Nanobody binding to a TonB-like protein from Microvirga

The surface covered by this nanobody consisted of one helix of the Microvirga TonB-like protein, the loops flanking it and a neighbouring strand. All structures and outcomes described here were computed, and remain unverified by measurement.

Target sequence: MKQLAFGLTAVLLASTAAVAQQAPVGPPVNTLQEMGTALWSCWTPPPDTQNFQVTIRFSLKRSGEVLGKPMITYSTFNGTDEEQRIIMDRILASLDACTPVNLTPALGGAVAGRMLIMTFTSPSTKA

Starting nanobody: QVQLVESGGGLVQPGGSLRLSCAASGFTIRIFIMGWYRQAPGKQRELVARFNSYGRTTYADSVKGRFTISGDNAKNTVYLQMNSLKPEDTAVYYCNAEGASEGLVFIPKYYWGQGTQVTVSS

Backbone model:
């Protein structure tokens, strides 16, 4: 076959790309609380920003990758449309930077496809 | 209940070193984002360093290269090693823990210690 042609091109590259794209971020998490904290670990609010609160709805795959497209379900914001867009972009970038979450097999099975809700706040609302 | 107790503050000469400790109880520091903040007289509380077991560490620009945050999961304690201290570092230093609520709805929870005074006298 055709086996010598197989070994030359597709298999090695596909395997390397798949492994690299699925490497989880951070140490293993075993609970929903740990998962939530891991997801926030990449969040850095912009300095000197207006008060805001943004809630997103999203799901994860068993692998800890985001499943589908995250949706903004609630927001309060004091500022310009440009500032709001910047904050929304940073929230989505934060979620992308901390996924795939390093889920244990048991937690991955328990949360796969389930609806998750996460709130991001400005520093002035933390007190 | 969650409790954070800071220690190790004191009076030190410029150029000196101090190591602050934050002993945590009621939760495991491994599953929280831990941090040090400081507040000088007449100023707002500011972030000094932020650390978590998920590999992210952040420092304020004014302390980079001089301060190091670290954790000891076995002792459930977070440290701030402060080297090359300057009079501008004089402040009350607060330990902070940030974690998620339980469940599928993640709401941030914040806990604060009572603070420890650091004074760098010229």
């Amino acid at each position: 076959m055709k086996q010598l042609a197989f070994g030359l091109t597709a298999v090695l590259l596909a395997s390397t790309a798949a492994v690299a794209q699925q490497a989880p971020v951070g140490p293993p998490v075993n609970t929903l609380q740990e998962m939530g904290t891991a997801l926030w670990s990449c969040w850095t609010p912009p300095p000197d920003t207006q008060n805001f609160q943004v809630t997103i709805r999203f799901s994860l795959k068993r692998s800890g990758e985001v499943l589908g497209k995250p949706m903004i379900t609630y927001s309060t914001f004091n500022g310009t449309d440009e500032e709001q867009r910047i904050i929304m972009d940073r929230i989505l970038a934060s979620l992308d930077a901390c996924t795939p979450v390093n889920l244990t097999p048991a937690l991955g099975g328990a949360v796969a496809g389930r609806m998750l809700i996460m709130t991001f706040t400005s520093p002035s609302t933390k007190a | 209940q969650v409790q954070l107790v800071e220690s190790g503050g004191g009076l030190v000469q410029p150029g000196g070193s101090l190591r602050l400790s934050c002993a945590a109880s009621g939760f495991t520091i491994r599953i929280f984002i831990m941090g040090w903040y400081r507040q000088a007289p007449g100023k707002q509380r500011e972030l000094v360093a932020r650390f978590n077991s998920y590999g992210r560490t952040t420092y304020a620009d004014s302390v980079k290269g001089r301060f190091t945050i670290s954790g000891d999961n076995a002792k459930n304690t977070v440290y701030l090693q402060m080297n090359s201290l300057k009079p501008e570092d004089t402040a009350v230093y607060y330990c902070n823990a940030e974690g998620a609520s339980e469940g599928l709805v993640f709401i941030p929870k914040y806990y604060w210690g009572q603070g420890t005074q650091v004074t760098v006298s010229s």

Residues are numbered sequentially along each chain, without an antibody numbering scheme. At the start, the binder's CDR1 and CDR2 lay against the target helix (Leu32 to Ser41) and its loops, while CDR3 touched the helix and paired with the strand around target Ile117. Each candidate was compared with the parent sequence, meaning the best design up to that point.

Candidate 1. The S101T variant was predicted to bind about as strongly as the parent sequence. Ser101, in CDR3, had only grazed target Gln33, and the branched threonine made no steady contact. New contacts elsewhere, including a hydrogen bond from binder Arg50 to the backbone of target Trp40, brought no net gain. The swap was dropped.

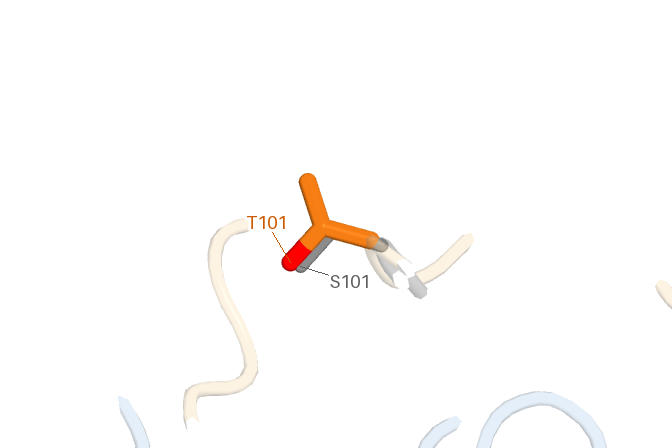
S101T, with the old side chain gray and the new one orange; target residues, blue in these close-ups, are too distant to be drawn here. The close-ups each come from a single predicted structure, whose polar contacts are dashed; some don't hold up in repeat predictions, and the text doesn't count them.

Candidate 2. E102D yielded a binder predicted to be equivalent to the parent sequence. Glu102, in CDR3, had brushed target Gln33, and the shorter aspartate brushed Leu32 and Gln33. With the charge preserved and so little contact, length seemed unimportant. The parent sequence stayed.

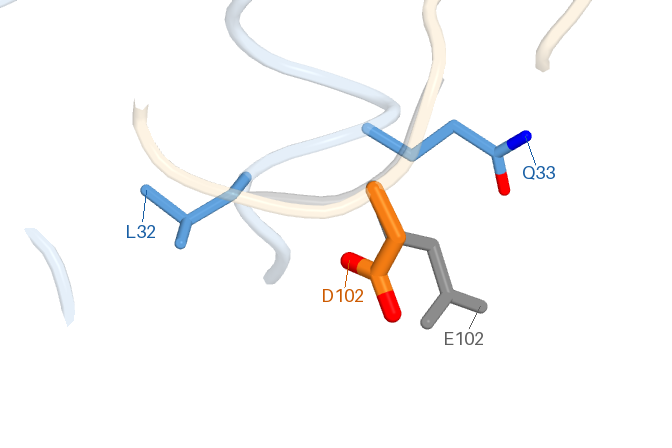
E102D beside target Leu32 and Gln33.

Candidate 3. I31T, I33G and R56W together greatly weakened predicted binding. In CDR1, Ile31 had rested on target Glu34 and Ile33 on Thr37 and Trp40, while Arg56 in CDR2 had touched Cys42. The variant could not be placed reliably. Stripping hydrophobic bulk from CDR1 was a plausible cause, but the rejected swaps could not be judged separately.

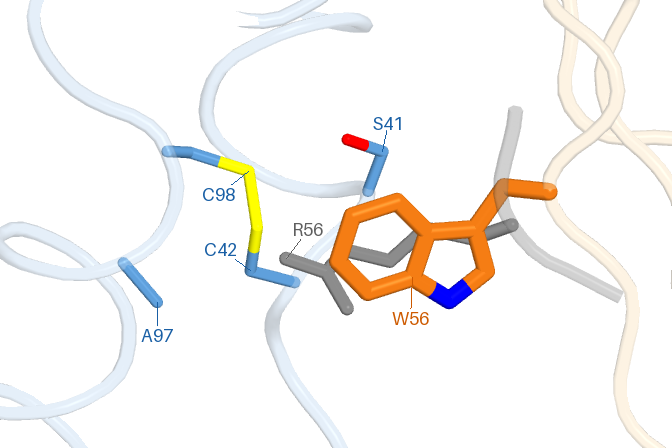
R56W, overlaid on the parent's pose, near target Ser41, Cys42, Ala97 and Cys98.

Candidate 4. According to the prediction, R30S, R56T and P108D made the binder far worse at holding the target. They removed the side chains behind a CDR1 salt bridge to target Glu34, the CDR2 contact with Cys42 and CDR3 packing on Trp40. A carboxylate would be a poor substitute for proline against an aromatic ring, but no trustworthy pose emerged to test that idea. None was kept.

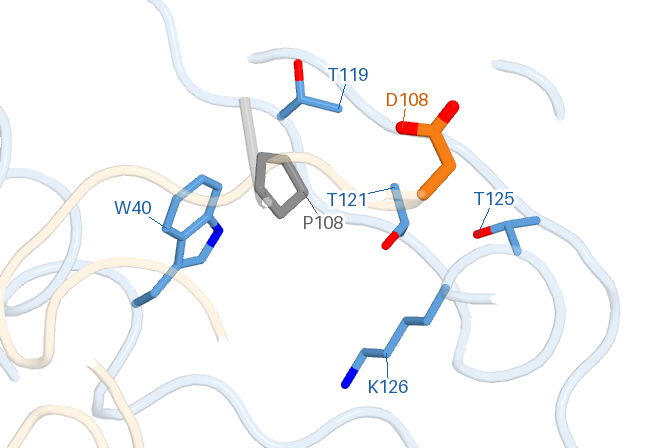
P108D, overlaid on the parent's pose, near target Trp40, Thr119, Thr121 and Lys126.

Candidate 5. For N52A, G99K and L104V, predicted affinity showed no real departure from the parent sequence. Binder positions 52 (CDR2) and 99 (CDR3) had little contact before or after. In CDR3, Val104 retained leucine's packing on target Leu32 and Leu116 and its backbone bond to Ile117, suggesting that a smaller hydrophobic residue sufficed. The swaps were not adopted.

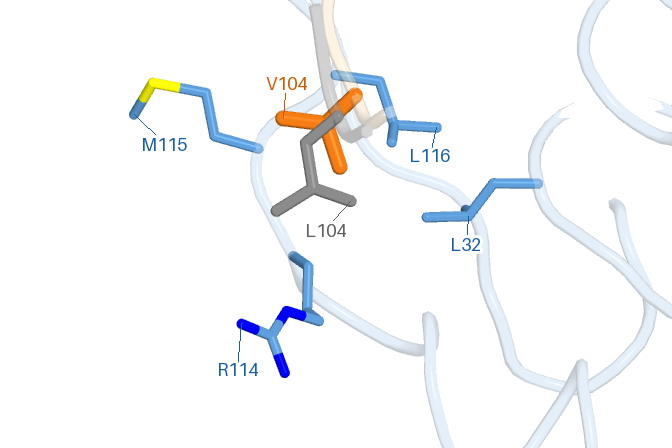
L104V among target Leu32, Arg114, Met115 and Leu116.

Candidate 6. The variant with R30V, S53G and Y110T was predicted to bind worse. It gave up Arg30's salt bridge to target Glu34 and replaced Tyr110, which had packed on target Lys126 from CDR3. Ser53, in CDR2, had hardly reached target Pro27. With the new pose uncertain, the cause stayed open, and the set was discarded.

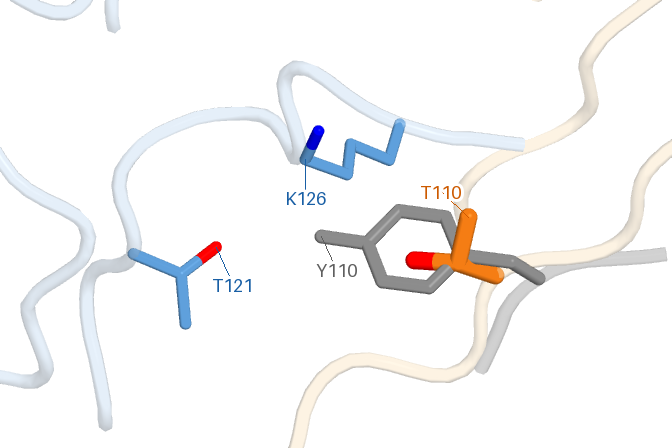
Y110T near target Thr121 and Lys126.

Candidate 7. With S101G, G103L and Y110E, the nanobody was expected to bind far less strongly than the parent sequence. Of these CDR3 residues, only Tyr110 had made a substantial contact, with target Lys126. Moving a glycine may have altered the loop's preferred shape, though no dependable pose was available to show this. The parent sequence was retained.

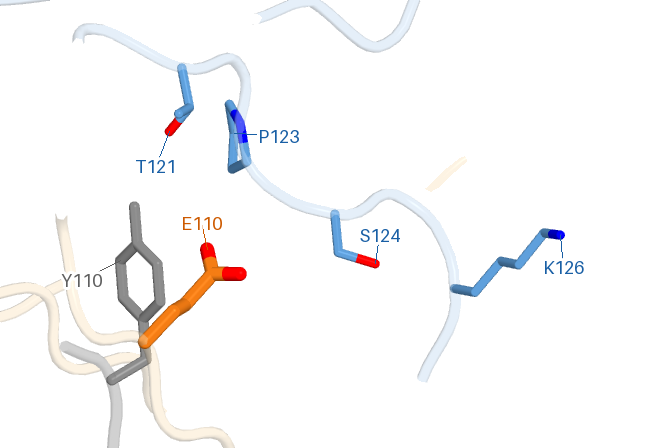
Y110E near target Thr121, Pro123, Ser124 and Lys126.

Candidate 8. G99Q yielded a binder modelled as about equal to the parent sequence. Gly99 had skimmed target Thr37 and Trp40, and glutamine skimmed Gln33 instead. CDR2 picked up contacts while binder Ala100 lost its packing on target Trp40. As with lysine earlier, a long side chain appeared tolerated here, but the swap was not taken up.

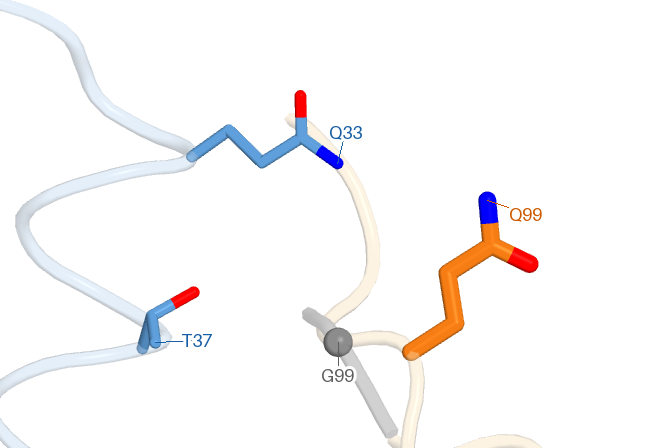
G99Q beside target Gln33 and Thr37.

Candidate 9. T58I, G99Q and F106M strengthened predicted binding. Ile58, in CDR2, packed on target Cys42, where threonine had made no lasting contact. In CDR3, Met106 exchanged phenylalanine's contacts with target Leu32, Met35 and Gly36 for Leu39, while keeping Leu116, Met118 and the strand pairing. A flexible side chain may have suited this hydrophobic groove. G99Q alone had been neutral, which pointed to the other swaps or their combination. All three entered the parent sequence.

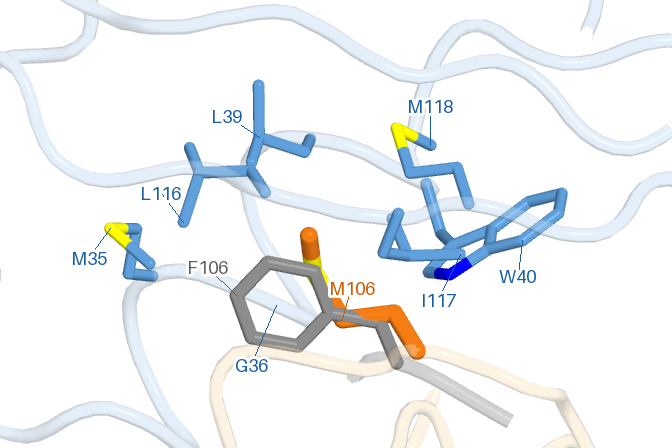
F106M among target Met35, Gly36, Leu39, Trp40, Leu116 and Met118.

Candidate 10. In the model, Y54K made the binder worse at holding the target. Tyr54, in CDR2, had covered target Val29, Glu34, Thr37 and Ala38 and hydrogen-bonded to Glu34. Lysine reached only Pro27 and the backbone of Pro28, forming no salt bridge with Glu34. A narrow, charged chain probably could not replace the ring's broad packing, and tyrosine stayed.

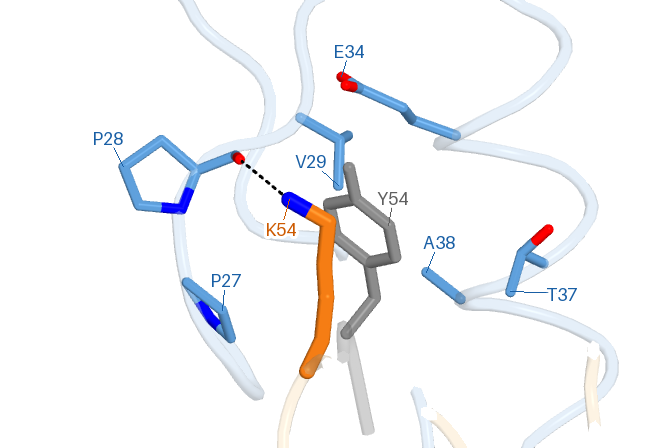
Y54K near target Pro27, Pro28, Val29, Glu34, Thr37 and Ala38.

Candidate 11. For R50L, Y54H and S101G, predicted affinity declined steeply. Arg50, in CDR2, had hydrogen-bonded to the backbone of target Trp40, Ser41 and Trp43, which a leucine side chain cannot do. His54 kept much of tyrosine's packing but lost target Glu34, and position 101 remained peripheral. The lost polar bonds were a likely, though not isolated, cause. The set was rejected.

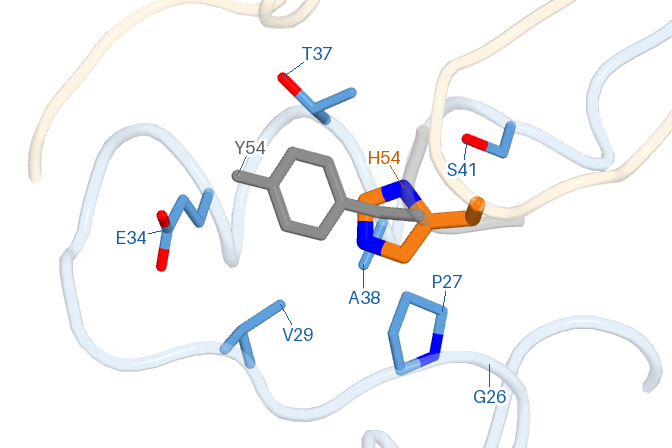
Y54H near target Pro27, Val29, Glu34, Thr37 and Ala38.

Candidate 12. The variant with I31L, E98L and E102D was computed to bind better. Leu31 preserved isoleucine's contacts with target Gln33 and Thr37. In CDR3, Leu98 packed on target Trp40, where glutamate had made no steady contact, and Asp102 added a hydrogen bond to the backbone of Gln33. Covering tryptophan with a hydrophobic residue was a reasonable explanation, although the credit could not be divided. This became the parent sequence.

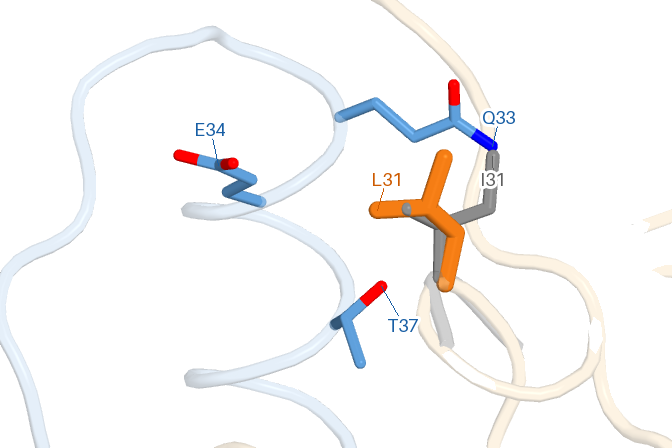
I31L beside target Gln33, Glu34 and Thr37.

Candidate 13. The M106F variant was predicted to bind far less strongly than the parent sequence. Phenylalanine kept methionine's contacts and added target Met35, Gly36 and Leu116, while binder Asp102 lost its hydrogen bond to target Gln33. The contacts did little to explain so large a drop, though the rigid ring may have fitted the groove less comfortably. Methionine was retained.

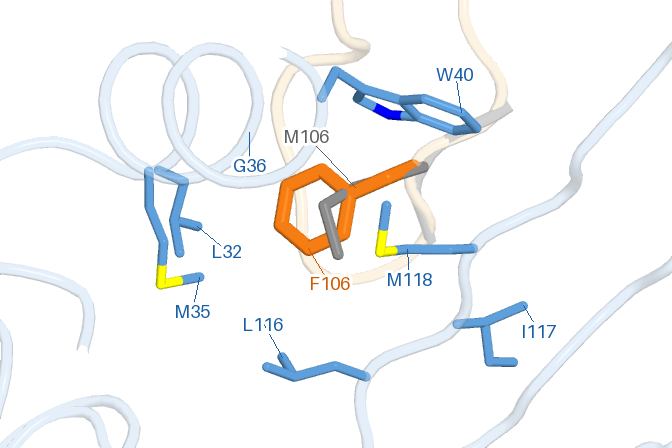
M106F among target Met35, Gly36, Trp40, Leu116 and Met118.

Candidate 14. F32P yielded a binder predicted to be tighter. Phe32, in CDR1, had scarcely touched target Thr37, and proline made no steady contact. However, binder Thr28 gained a hydrogen bond to target Gln33 and binder Ile29 settled on Gln33 and Glu34, while some other contacts were lost. Proline restricts the backbone, so it may have acted by reshaping CDR1. It was carried forward.

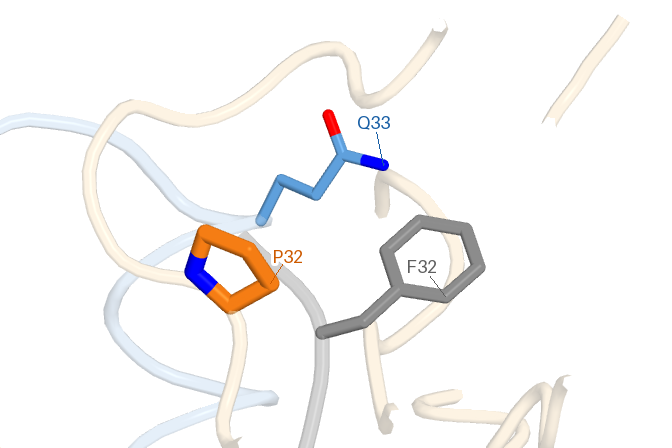
F32P near target Gln33.

Candidate 15. S53V strengthened modelled binding. Serine and valine both only grazed target Gly26 and Pro27, but the neighbouring binder Asn52 now packed on target Ser41. The branched valine may have steadied CDR2, since its own contacts did not account for the gain. The swap joined the parent sequence.

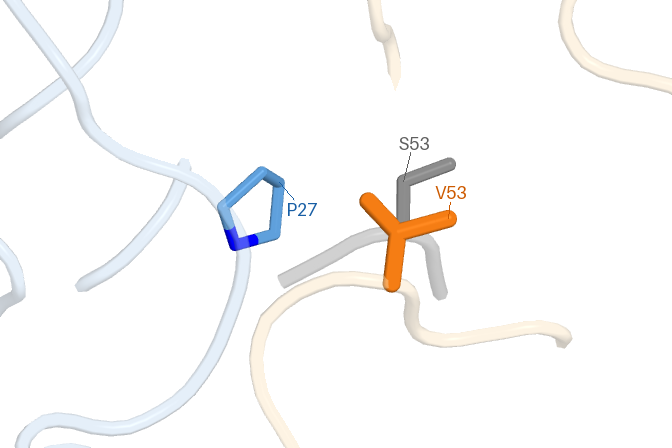
S53V beside target Pro27.

Candidate 16. According to the prediction, R50K, Q99D and A100L made the binder worse at holding the target. Lys50 preserved arginine's bonds to the backbone of target Ser41 and Trp43. Asp99 lost glutamine's contact with target Gln33, and Leu100 lost alanine's backbone bonds to Gln33 and Thr37. The binder shifted and shed CDR1 contacts, perhaps because leucine was too bulky so close to the helix. None was kept.

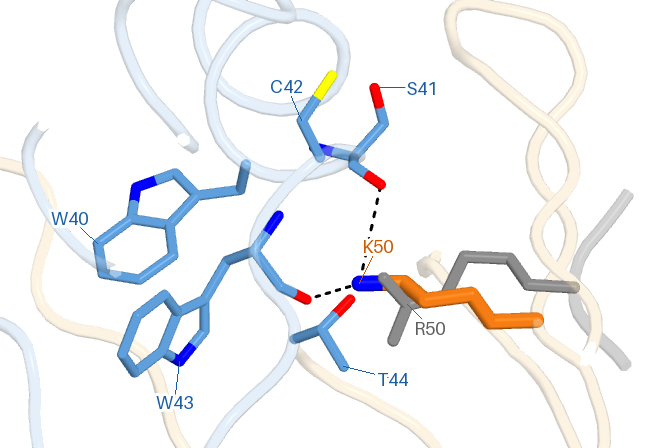
R50K near target Trp40, Ser41, Cys42, Trp43 and Thr44.

Candidate 17. For D102S, M106F and Y110H, predicted affinity fell below that of the parent sequence. Ser102 still packed on target Gln33, and position 110 had little contact either way. Phe106 gained target Leu32 and Met35 but lost methionine's reach to Leu39 and Phe58. This agreed with the result for M106F alone, without clearing the other swaps. The parent sequence stood.

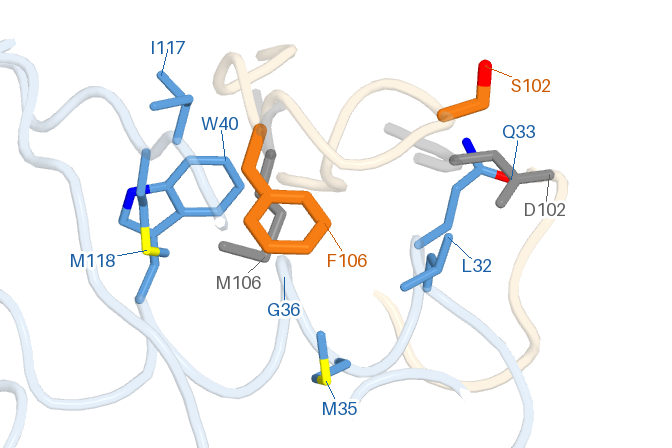
M106F and D102S near target Leu32, Gln33, Met35, Gly36, Trp40 and Met118.

The best design overall was candidate 15, carrying I31L, F32P, S53V, T58I, E98L, G99Q, E102D and F106M. It was predicted to bind far better than the starting nanobody, with a confidently modelled interface.

Final nanobody: QVQLVESGGGLVQPGGSLRLSCAASGFTIRLPIMGWYRQAPGKQRELVARFNVYGRTIYADSVKGRFTISGDNAKNTVYLQMNSLKPEDTAVYYCNALQASDGLVMIPKYYWGQGTQVTVSS

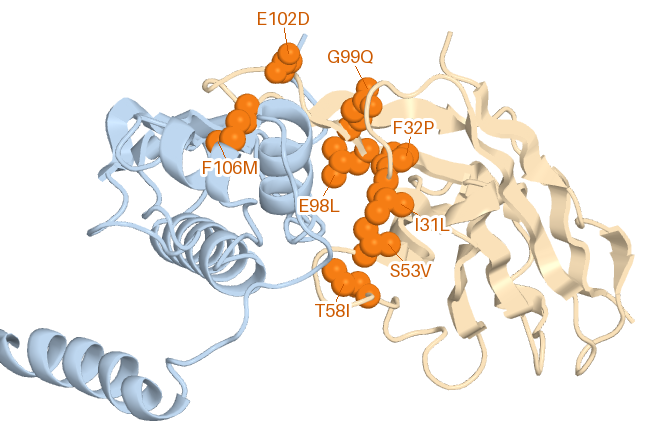
The final complex, with the target pale blue, the binder pale orange and side chains that differ from the start as orange spheres.

The predictions favored a CDR3 that paired with the target strand at Ile117 and laid hydrophobic side chains along it. Methionine at binder position 106, reaching target Leu39, Phe58, Leu116 and Met118, was preferred to phenylalanine, while position 104 appeared to accept leucine or valine. Binder Leu98 and Pro108 covered target Trp40, and the small Ala100 sat against the helix.

In CDR2, the predictions favored tyrosine at 54, valine at 53 and, more tentatively, a hydrogen-bond donor at 50 for the target backbone at Ser41 and Trp43. In CDR1 they favored proline at 32, with binder Thr28 and Ile29 meeting target Gln33. The clearest swaps to avoid were Y54K and M106F. Removing hydrophobic bulk from CDR1, replacing Arg30, and placing leucine at 50 or 100 also looked unfavorable, but were tested only alongside other swaps.